A nanobody against a Photosystem II S4 domain protein

The site on this Photosystem II S4 domain protein from Halanaerobiales posed a problem of mixed chemistry. It combined a largely nonpolar stretch of helix, exposed backbone groups and a patch rich in aspartate. A binder would have to cover the greasy surface while compensating every polar group it took out of water. The structures and binding effects described here, however plausible, were only predicted, never measured.

The target sequence was: MFNKEKLLSHLDSKEASNVDKILDKAELALIDHKPTFTDFLNPRQLYIAKPVLAQIRDLKYLEYGGYNKAERKMLALVPDYYIPDMIDPPLTVLNITGQFKFQQVSHRDFLGAILGTGIKRKKVGDLVLYKKGCQAIIAEQIKDFIMLNLEQVHQIGVQVEEISTTELRIEPQRTKEIRDTVASLRLDSVASSGFSTSRSKMSKQIEKGSVKVNWKIVDDTSYMVDTDDILSIRGRGRVEIDEILGKSRRGRIKLRLKRYL

The starting nanobody was: QVQLQESGGGLVQAGGSLRLSCAASGRTYLIKRMGWFRQAPGKEREFVAAISRSGGSTNYADSVKGRFTISRDNAKNTVYLQMNSLKPEDTAVYYCAASVGGGRLRFWVYWGQGTQVTVSS

Backbone model:
Amino acid sequence: MFNKEKLLSHLDSKEASNVDKILDKAELALIDHKPTFTDFLNPRQLYIAKPVLAQIRDLKYLEYGGYNKAERKMLALVPDYYIPDMIDPPLTVLNITGQFKFQQVSHRDFLGAILGTGIKRKKVGDLVLYKKGCQAIIAEQIKDFIMLNLEQVHQIGVQVEEISTTELRIEPQRTKEIRDTVASLRLDSVASSGFSTSRSKMSKQIEKGSVKVNWKIVDDTSYMVDTDDILSIRGRGRVEIDEILGKSRRGRIKLRLKRYL
Amino acid sequence: QVQLQESGGGLVQAGGSLRLSCAASGRTYLIKRMGWFRQAPGKEREFVAAISRSGGSTNYADSVKGRFTISRDNAKNTVYLQMNSLKPEDTAVYYCAASVGGGRLRFWVYWGQGTQVTVSS
């Protein structure tokens, strides 16, 4: 087995509590020699859990969100001899359609309607909006409940049917590569480059709490960023620190960023 | 589980050179970066150098820049630390480490047993 106290010692109490529940499922999977599954985890929960799970001997974890680039994913926790073909994640897709042509209906509206039936957020994955409605990735166990109880979204009557994940209408993700040179890996420096704004303006946004690093608010302009960090600003998208390419002769840092549009 | 095996440590005179090697085995697909840390007696473990899985990104502590070079052989899952112009203050136990993420310490979850490097004056 594994030492949960040691594995959790570097986490704050809320993060430790969330990962502790995941570790309970991992332990059960190793004891019973069969898969266990988490509910859908948000990107922050995944970011925190994965390096902890990587330390566990004989454990493998796999991520399932319905499509390759899904943000919300459940984890399959399995003995390390399992291969993907042996794992059937307990998720499905509900296609929610209605007469949305004449009214703008948002992601928030669809989510609110689903949660309004009494379903917990952790049972709901990504919502994929399209012109006829929404394809909602959900935990299998709530499929029949939603099909029975979800009658309208934003006062528009809906029909709900189960579809395959292969029918998901995933739009290609638009990205832009940015190559730049910065004096340091300070958040204000790197974020101003990635979001194409002045360092002064970026510093103000950071200080007022508008910027997240790895899905957590960071209000310290001098916070040091690193490879694979994700920077985000509500309404302005995301920037990933793809690679730190080295230093110039004057000690400035060359880097490659990926801007998600 | 990932296992990291260091080799190449030893005793060398100031100004001399050593080359450390670290071979990774096991679940190596989890590894995104490999690198070296060192710990002198009575001091905290400190970062020395790291290299990305692709080999396209390297990073060095200021104290070793220009003297140490990290490289890797992807076919062998092995990283090397070429240490030139060695100084007595480079004396430490050198640990190979592997990260399952970026450069943040919390992602460095696999560690070797360490190899002693001693630089005599």

Residues were numbered sequentially along each chain, without an antibody numbering scheme. Each variant was built on the best design so far, the working design, and compared with it.

We began in the binder's CDR3, where the prediction for G101->N was impaired binding. The glycine had only grazed target D228, and with asparagine there the nanobody could not be placed reliably. A side chain may have crowded the loop or restricted its shape, although so faint a contact explained little. Glycine stayed.

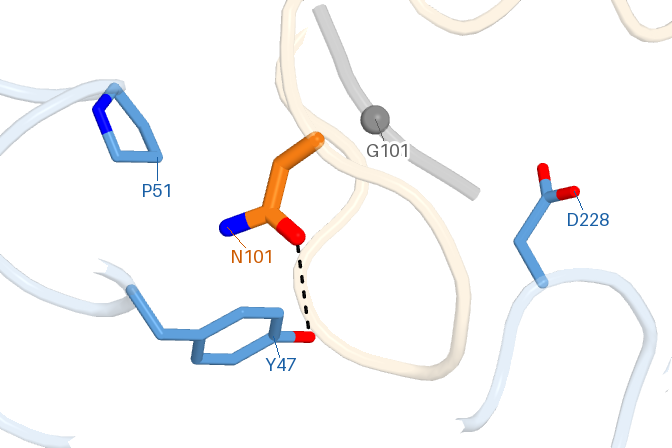
G101->N near target Y47, P51 and D228, with old side chains gray, new ones orange and target residues blue, as in all close-ups. These views use one predicted model apiece and draw its polar contacts as dashes; the text counts only contacts that most of the models share.

R27->M in CDR1, together with R104->F in CDR3, probably left the binder holding the target less tightly. Binder R27 had hydrogen bonded to the backbone of target L59. R104 had rested against target Y223, hydrogen bonded to it and to the M224 backbone, and formed a salt bridge with D229. Neither replacement could supply that polar chemistry, and no dependable pose emerged. The loss could not be assigned to either mutation, and both were dropped.

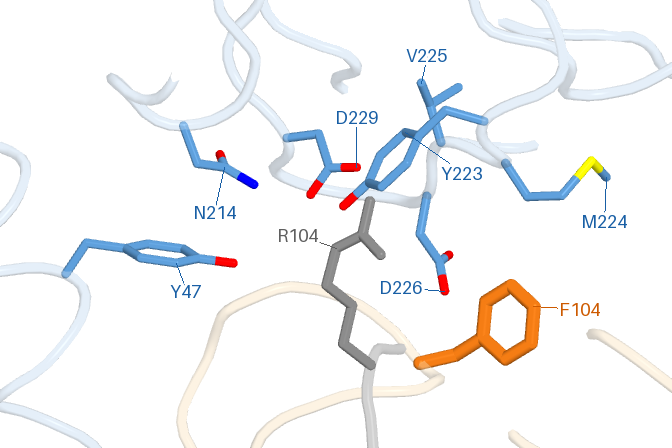
R104->F, overlaid on the earlier pose, near target Y223, M224 and D229.

For S57->G, in CDR2, the computed result was a gain in binding over the working design. The serine had touched target E243 and made hydrogen bonds to it and to the I244 backbone, whereas glycine merely brushed both residues. Contacts alone did not explain the gain. Perhaps the added flexibility let the nanobody settle better elsewhere. G57 was carried forward.

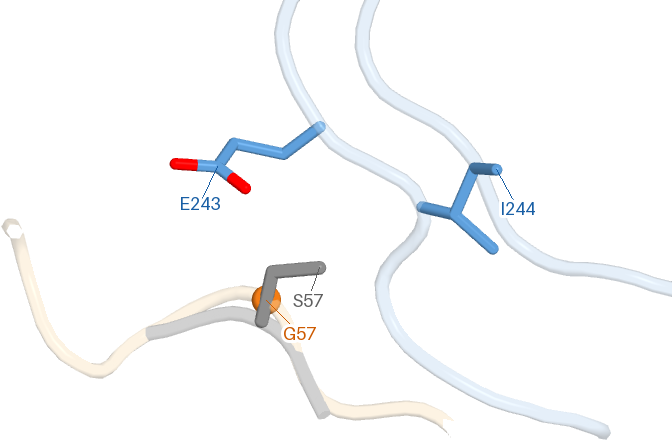
S57->G beside target E243 and I244.

Carrying L30->Y in CDR1, the binder was improved in predicted binding. Leucine had hardly reached target Y61. Tyrosine lay against both A54 and Y61 and hydrogen bonded to the Y61 backbone, while binder R27 gained a hydrogen bond to the A54 backbone. A ring tipped with a hydroxyl seemed well suited to a spot offering nonpolar surface beside exposed backbone. Y30 joined the working design.

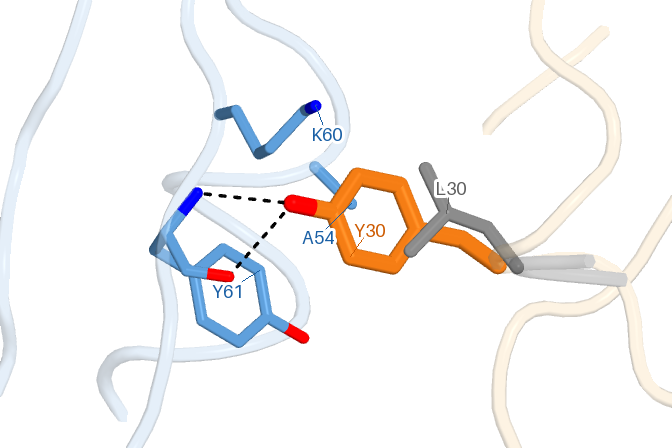
L30->Y among target A54, K60 and Y61.

The prediction for S52->E in CDR2 with F107->A in CDR3 was severely impaired binding. Binder S52 had been at the fringe of target E243, and F107 had covered Y47 and P51 on the target helix. The variant had no reliable pose. Glutamate could have been repelled by E243, and alanine could have left the helix uncovered, but the pair did not separate these explanations. Neither was kept.

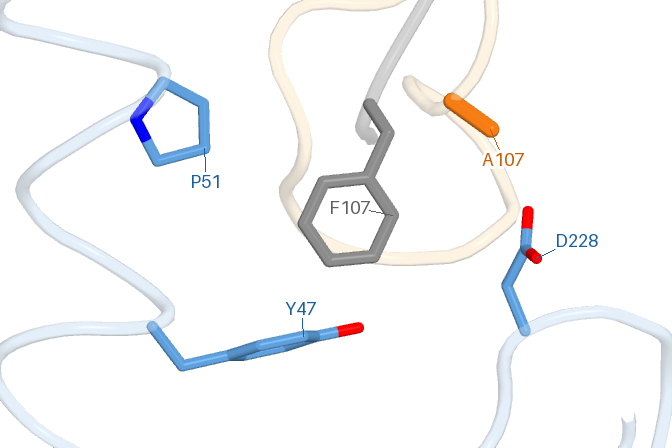
F107->A near target Y47, P51 and D228.

R106->L, in CDR3, probably left the binder attached far less tightly. The arginine had leaned on target I48 and donated hydrogen bonds to the backbone of Y47 and I48. Leucine's side chain cannot make such bonds, and the complex became uncertain. In this setting, nonpolar bulk apparently did not replace what arginine had provided, so the mutation was set aside.

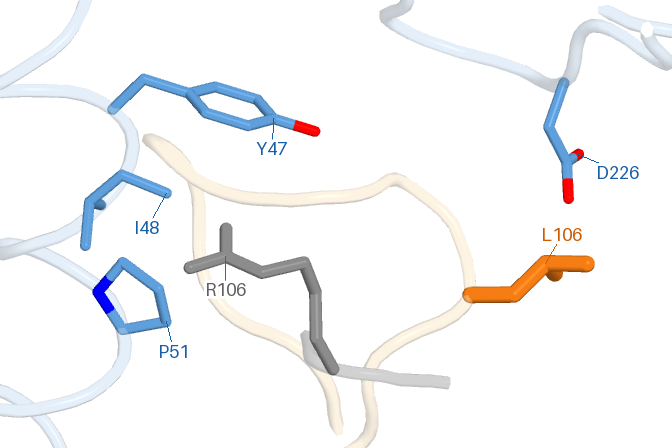
R106->L, overlaid on the earlier pose, near target Y47, I48 and P51.

When we examined R104->S, the result was a large loss in predicted binding. In the working design, binder R104 engaged target Y223, M224 and D229 as before, and also lay along D226, hydrogen bonding to it through its own backbone. With serine, no trustworthy arrangement was found. Serine was presumably too short to reach those partners, and it offered D229 no countercharge. Arginine stayed.

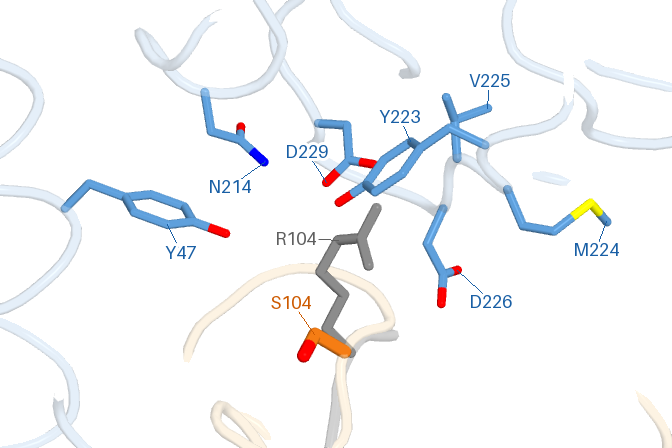
R104->S, overlaid on the earlier pose, near target Y223, M224, D226 and D229.

With R104->N, the binder was greatly impaired in modelled binding. Asparagine made no lasting contact with the target. Elsewhere, binder T58 gained a backbone hydrogen bond with target I244, and binder K65 met target K247, but these evidently did not compensate. A neutral amide can donate hydrogen bonds, so the position seemed to need arginine's reach, its charge or both. The working design stood.

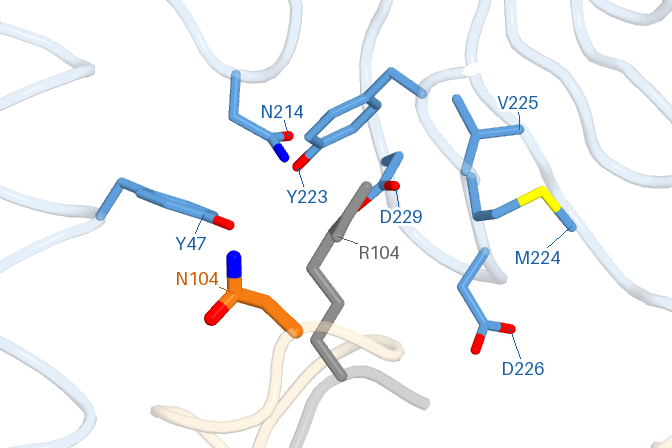
R104->N near target Y223, M224, D226 and D229.

Back in CDR1, the model's answer for Y30->I was much weaker binding. The tyrosine had spanned target A54 and Y61 and bonded to the Y61 backbone, while the isoleucine variant could not be positioned with confidence. A shorter, branched hydrocarbon probably could reproduce neither the flat contact nor the polar one. Tyrosine was retained.

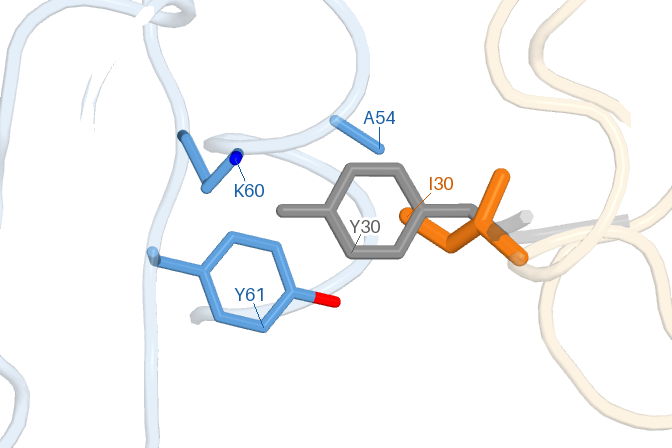
Y30->I among target A54, K60 and Y61.

G103->D, in CDR3, probably left the binder gripping the target less tightly. The glycine backbone had hydrogen bonded to target T227. With aspartate, that bond moved to D226, and the new carboxylate sat near the like charge of that same residue. Binder Q1 also lost its contact with target R57, R27 its bond to the A54 backbone, and R33 its salt bridge with D228. Repulsion from the acidic loop may have shifted the whole nanobody. The mutation was dropped.

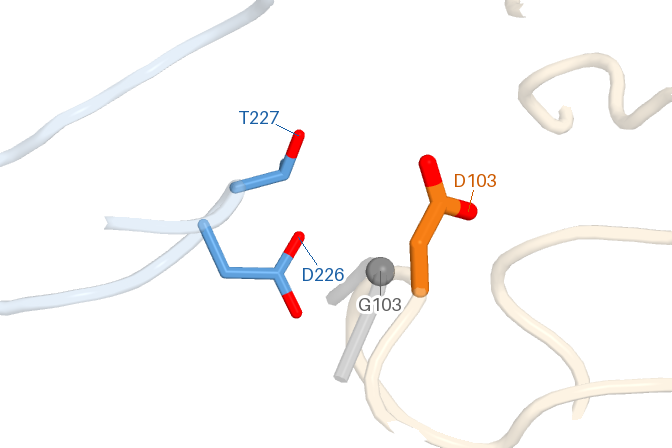
G103->D beside target D226 and T227.

For Y30->F, the computed result was a large loss in binding relative to the working design. Phenylalanine kept the ring that had lain against target A54 and Y61 and lacked only the hydroxyl, yet it gave no dependable pose. This pointed to the hydrogen bond with the Y61 backbone as important. It did not fully explain the size of the loss, since the original leucine had held a pose without that bond. Y30 stayed.

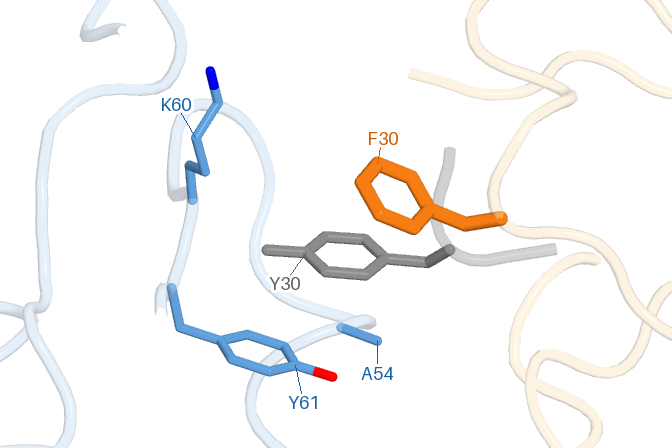
Y30->F among target A54, K60 and Y61.

Carrying Y29->L, one residue earlier in CDR1, the binder was badly impaired in predicted binding. The tyrosine had rested against target K60, whereas leucine made no persistent target contact. An aromatic face can suit lysine's long, charged side chain, and the ring may also have supported the shape of CDR1. Y29 was kept.

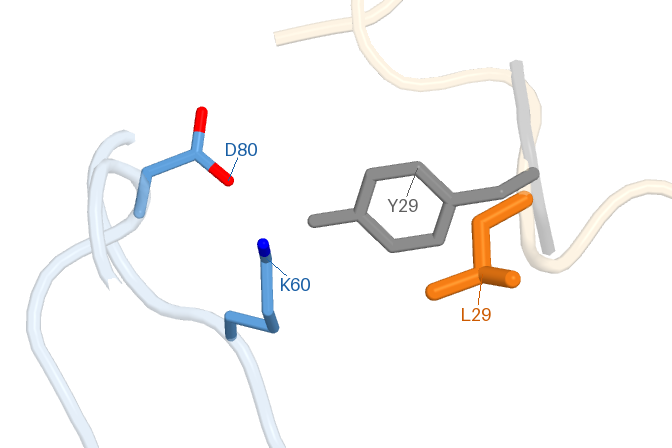
Y29->L near target K60 and D80.

The prediction for G103->L with R106->L, both in CDR3, was improved binding. Binder L103 lay against target D226, replacing the glycine's backbone bond to T227. L106 gave up arginine's backbone hydrogen bonds and its contact with I48, and instead covered Y47 and P51, a good nonpolar match. A salt bridge between binder D62 and target K247 disappeared.

Remember that R106->L alone had been predicted to do great harm to this same working design. Its effect therefore depended on position 103, where leucine may have seated the loop so that L106 could meet the helix. G103->L was never tested alone, so the gain belonged to the pair, and both were carried forward.

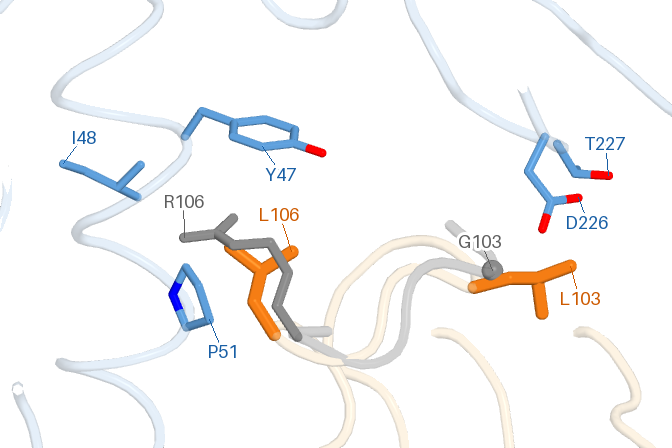
G103->L and R106->L near target Y47, I48, P51, D226 and T227.

R27->K probably left the binder holding the target about as tightly. By now, binder R27 hydrogen bonded to the backbone of target A54, I56 and L59 and formed a salt bridge with D80. Lysine kept only the L59 bond. The extra contacts apparently added little, and a long, positive hydrogen bond donor may have been enough. With no clear gain, arginine remained.

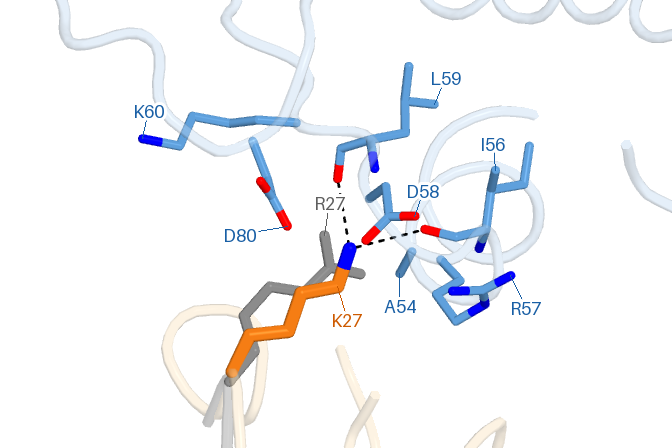
R27->K near target A54, I56, L59 and D80.

When we examined F107->I, the result was a steep loss in modelled binding. Binder F107 had still covered target Y47 and P51, and isoleucine yielded no reliable complex. Because isoleucine is also hydrophobic, the likely difference was size and shape: a flat ring fits well against tyrosine and proline rings. Phenylalanine stayed.

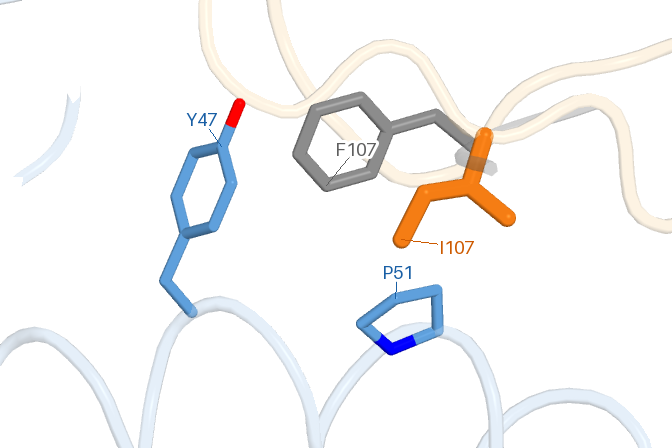
F107->I, overlaid on the earlier pose, beside target Y47 and P51.

With Y30->R and R104->S together, the binder was far poorer in predicted binding. The pair removed the tyrosine that met target A54 and Y61 and the arginine that engaged Y223, M224 and D229, and the pose became uncertain. R104->S had already been damaging alone in an earlier design, so this said little about arginine at position 30. Neither mutation was kept.

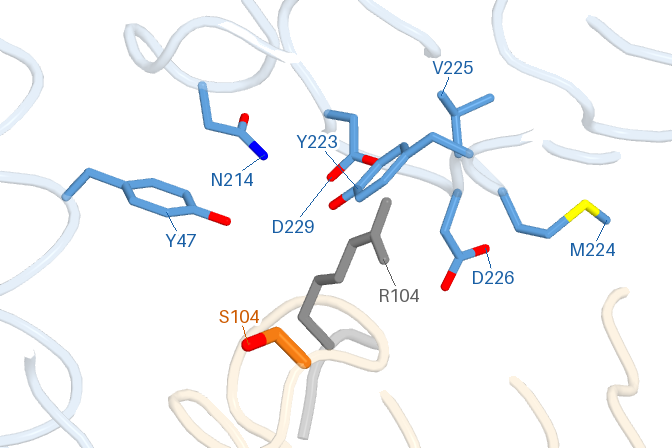
R104->S near target Y223, M224, D226 and D229.

The prediction for L103->I was essentially unaltered binding. Isoleucine lay against target D226 just as leucine had, suggesting that this position accepted nonpolar bulk with either branching pattern. Leucine was retained.

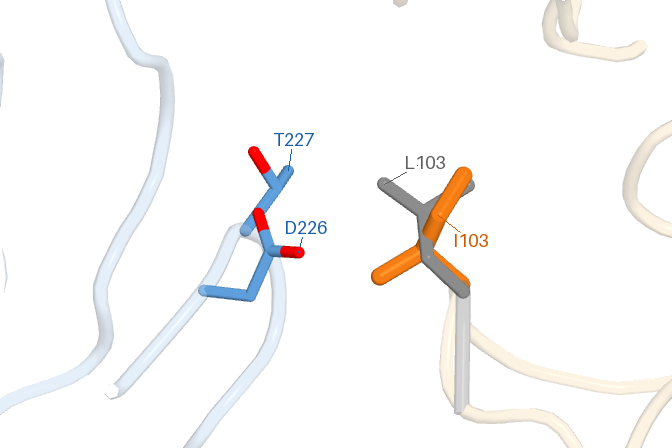
L103->I beside target D226 and T227.

The best design overall thus carried L30->Y, S57->G, G103->L and R106->L. Its predicted binding was far better than that of the start, and its interface was modelled with confidence.

Its sequence was: QVQLQESGGGLVQAGGSLRLSCAASGRTYYIKRMGWFRQAPGKEREFVAAISRSGGGTNYADSVKGRFTISRDNAKNTVYLQMNSLKPEDTAVYYCAASVGGLRLLFWVYWGQGTQVTVSS

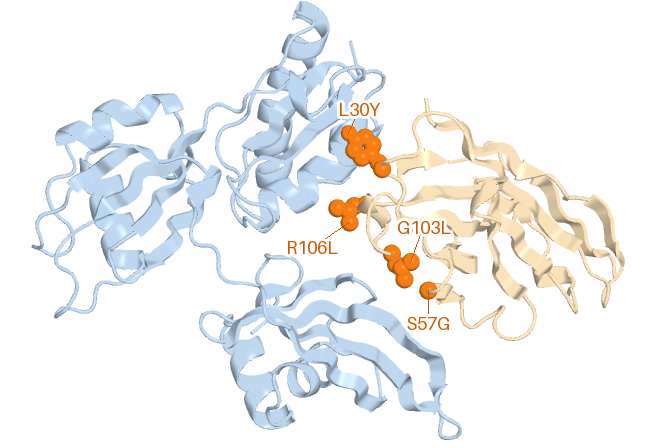
The final complex, with the target pale blue, the binder pale orange and the side chains that differ from the start as orange spheres.

So what did this target want from a binder? Over the helix at target Y47 and P51, the predictions favored nonpolar cover, with an aromatic ring at binder position 107 and leucine at 106, the latter only alongside leucine or isoleucine at 103. Around target Y223 and D229 they favored arginine at binder position 104. In CDR1 they favored tyrosine at 30, with its hydroxyl available to the target's Y61 backbone, tyrosine at 29, and arginine or lysine at 27. Glycine was preferred to serine at 57. Binder V100, V109 and Y110 also met the helix, and R33 paired with target D228, but these were never varied.

The predictions argued against a negative charge at 103 beside target D226, short neutral side chains at 104, asparagine at 101, and aliphatic substitutes for the rings at 29, 30 and 107. They also favored judging nearby CDR3 mutations together, since the same leucine at 106 was harmful in one loop and part of an improvement in another.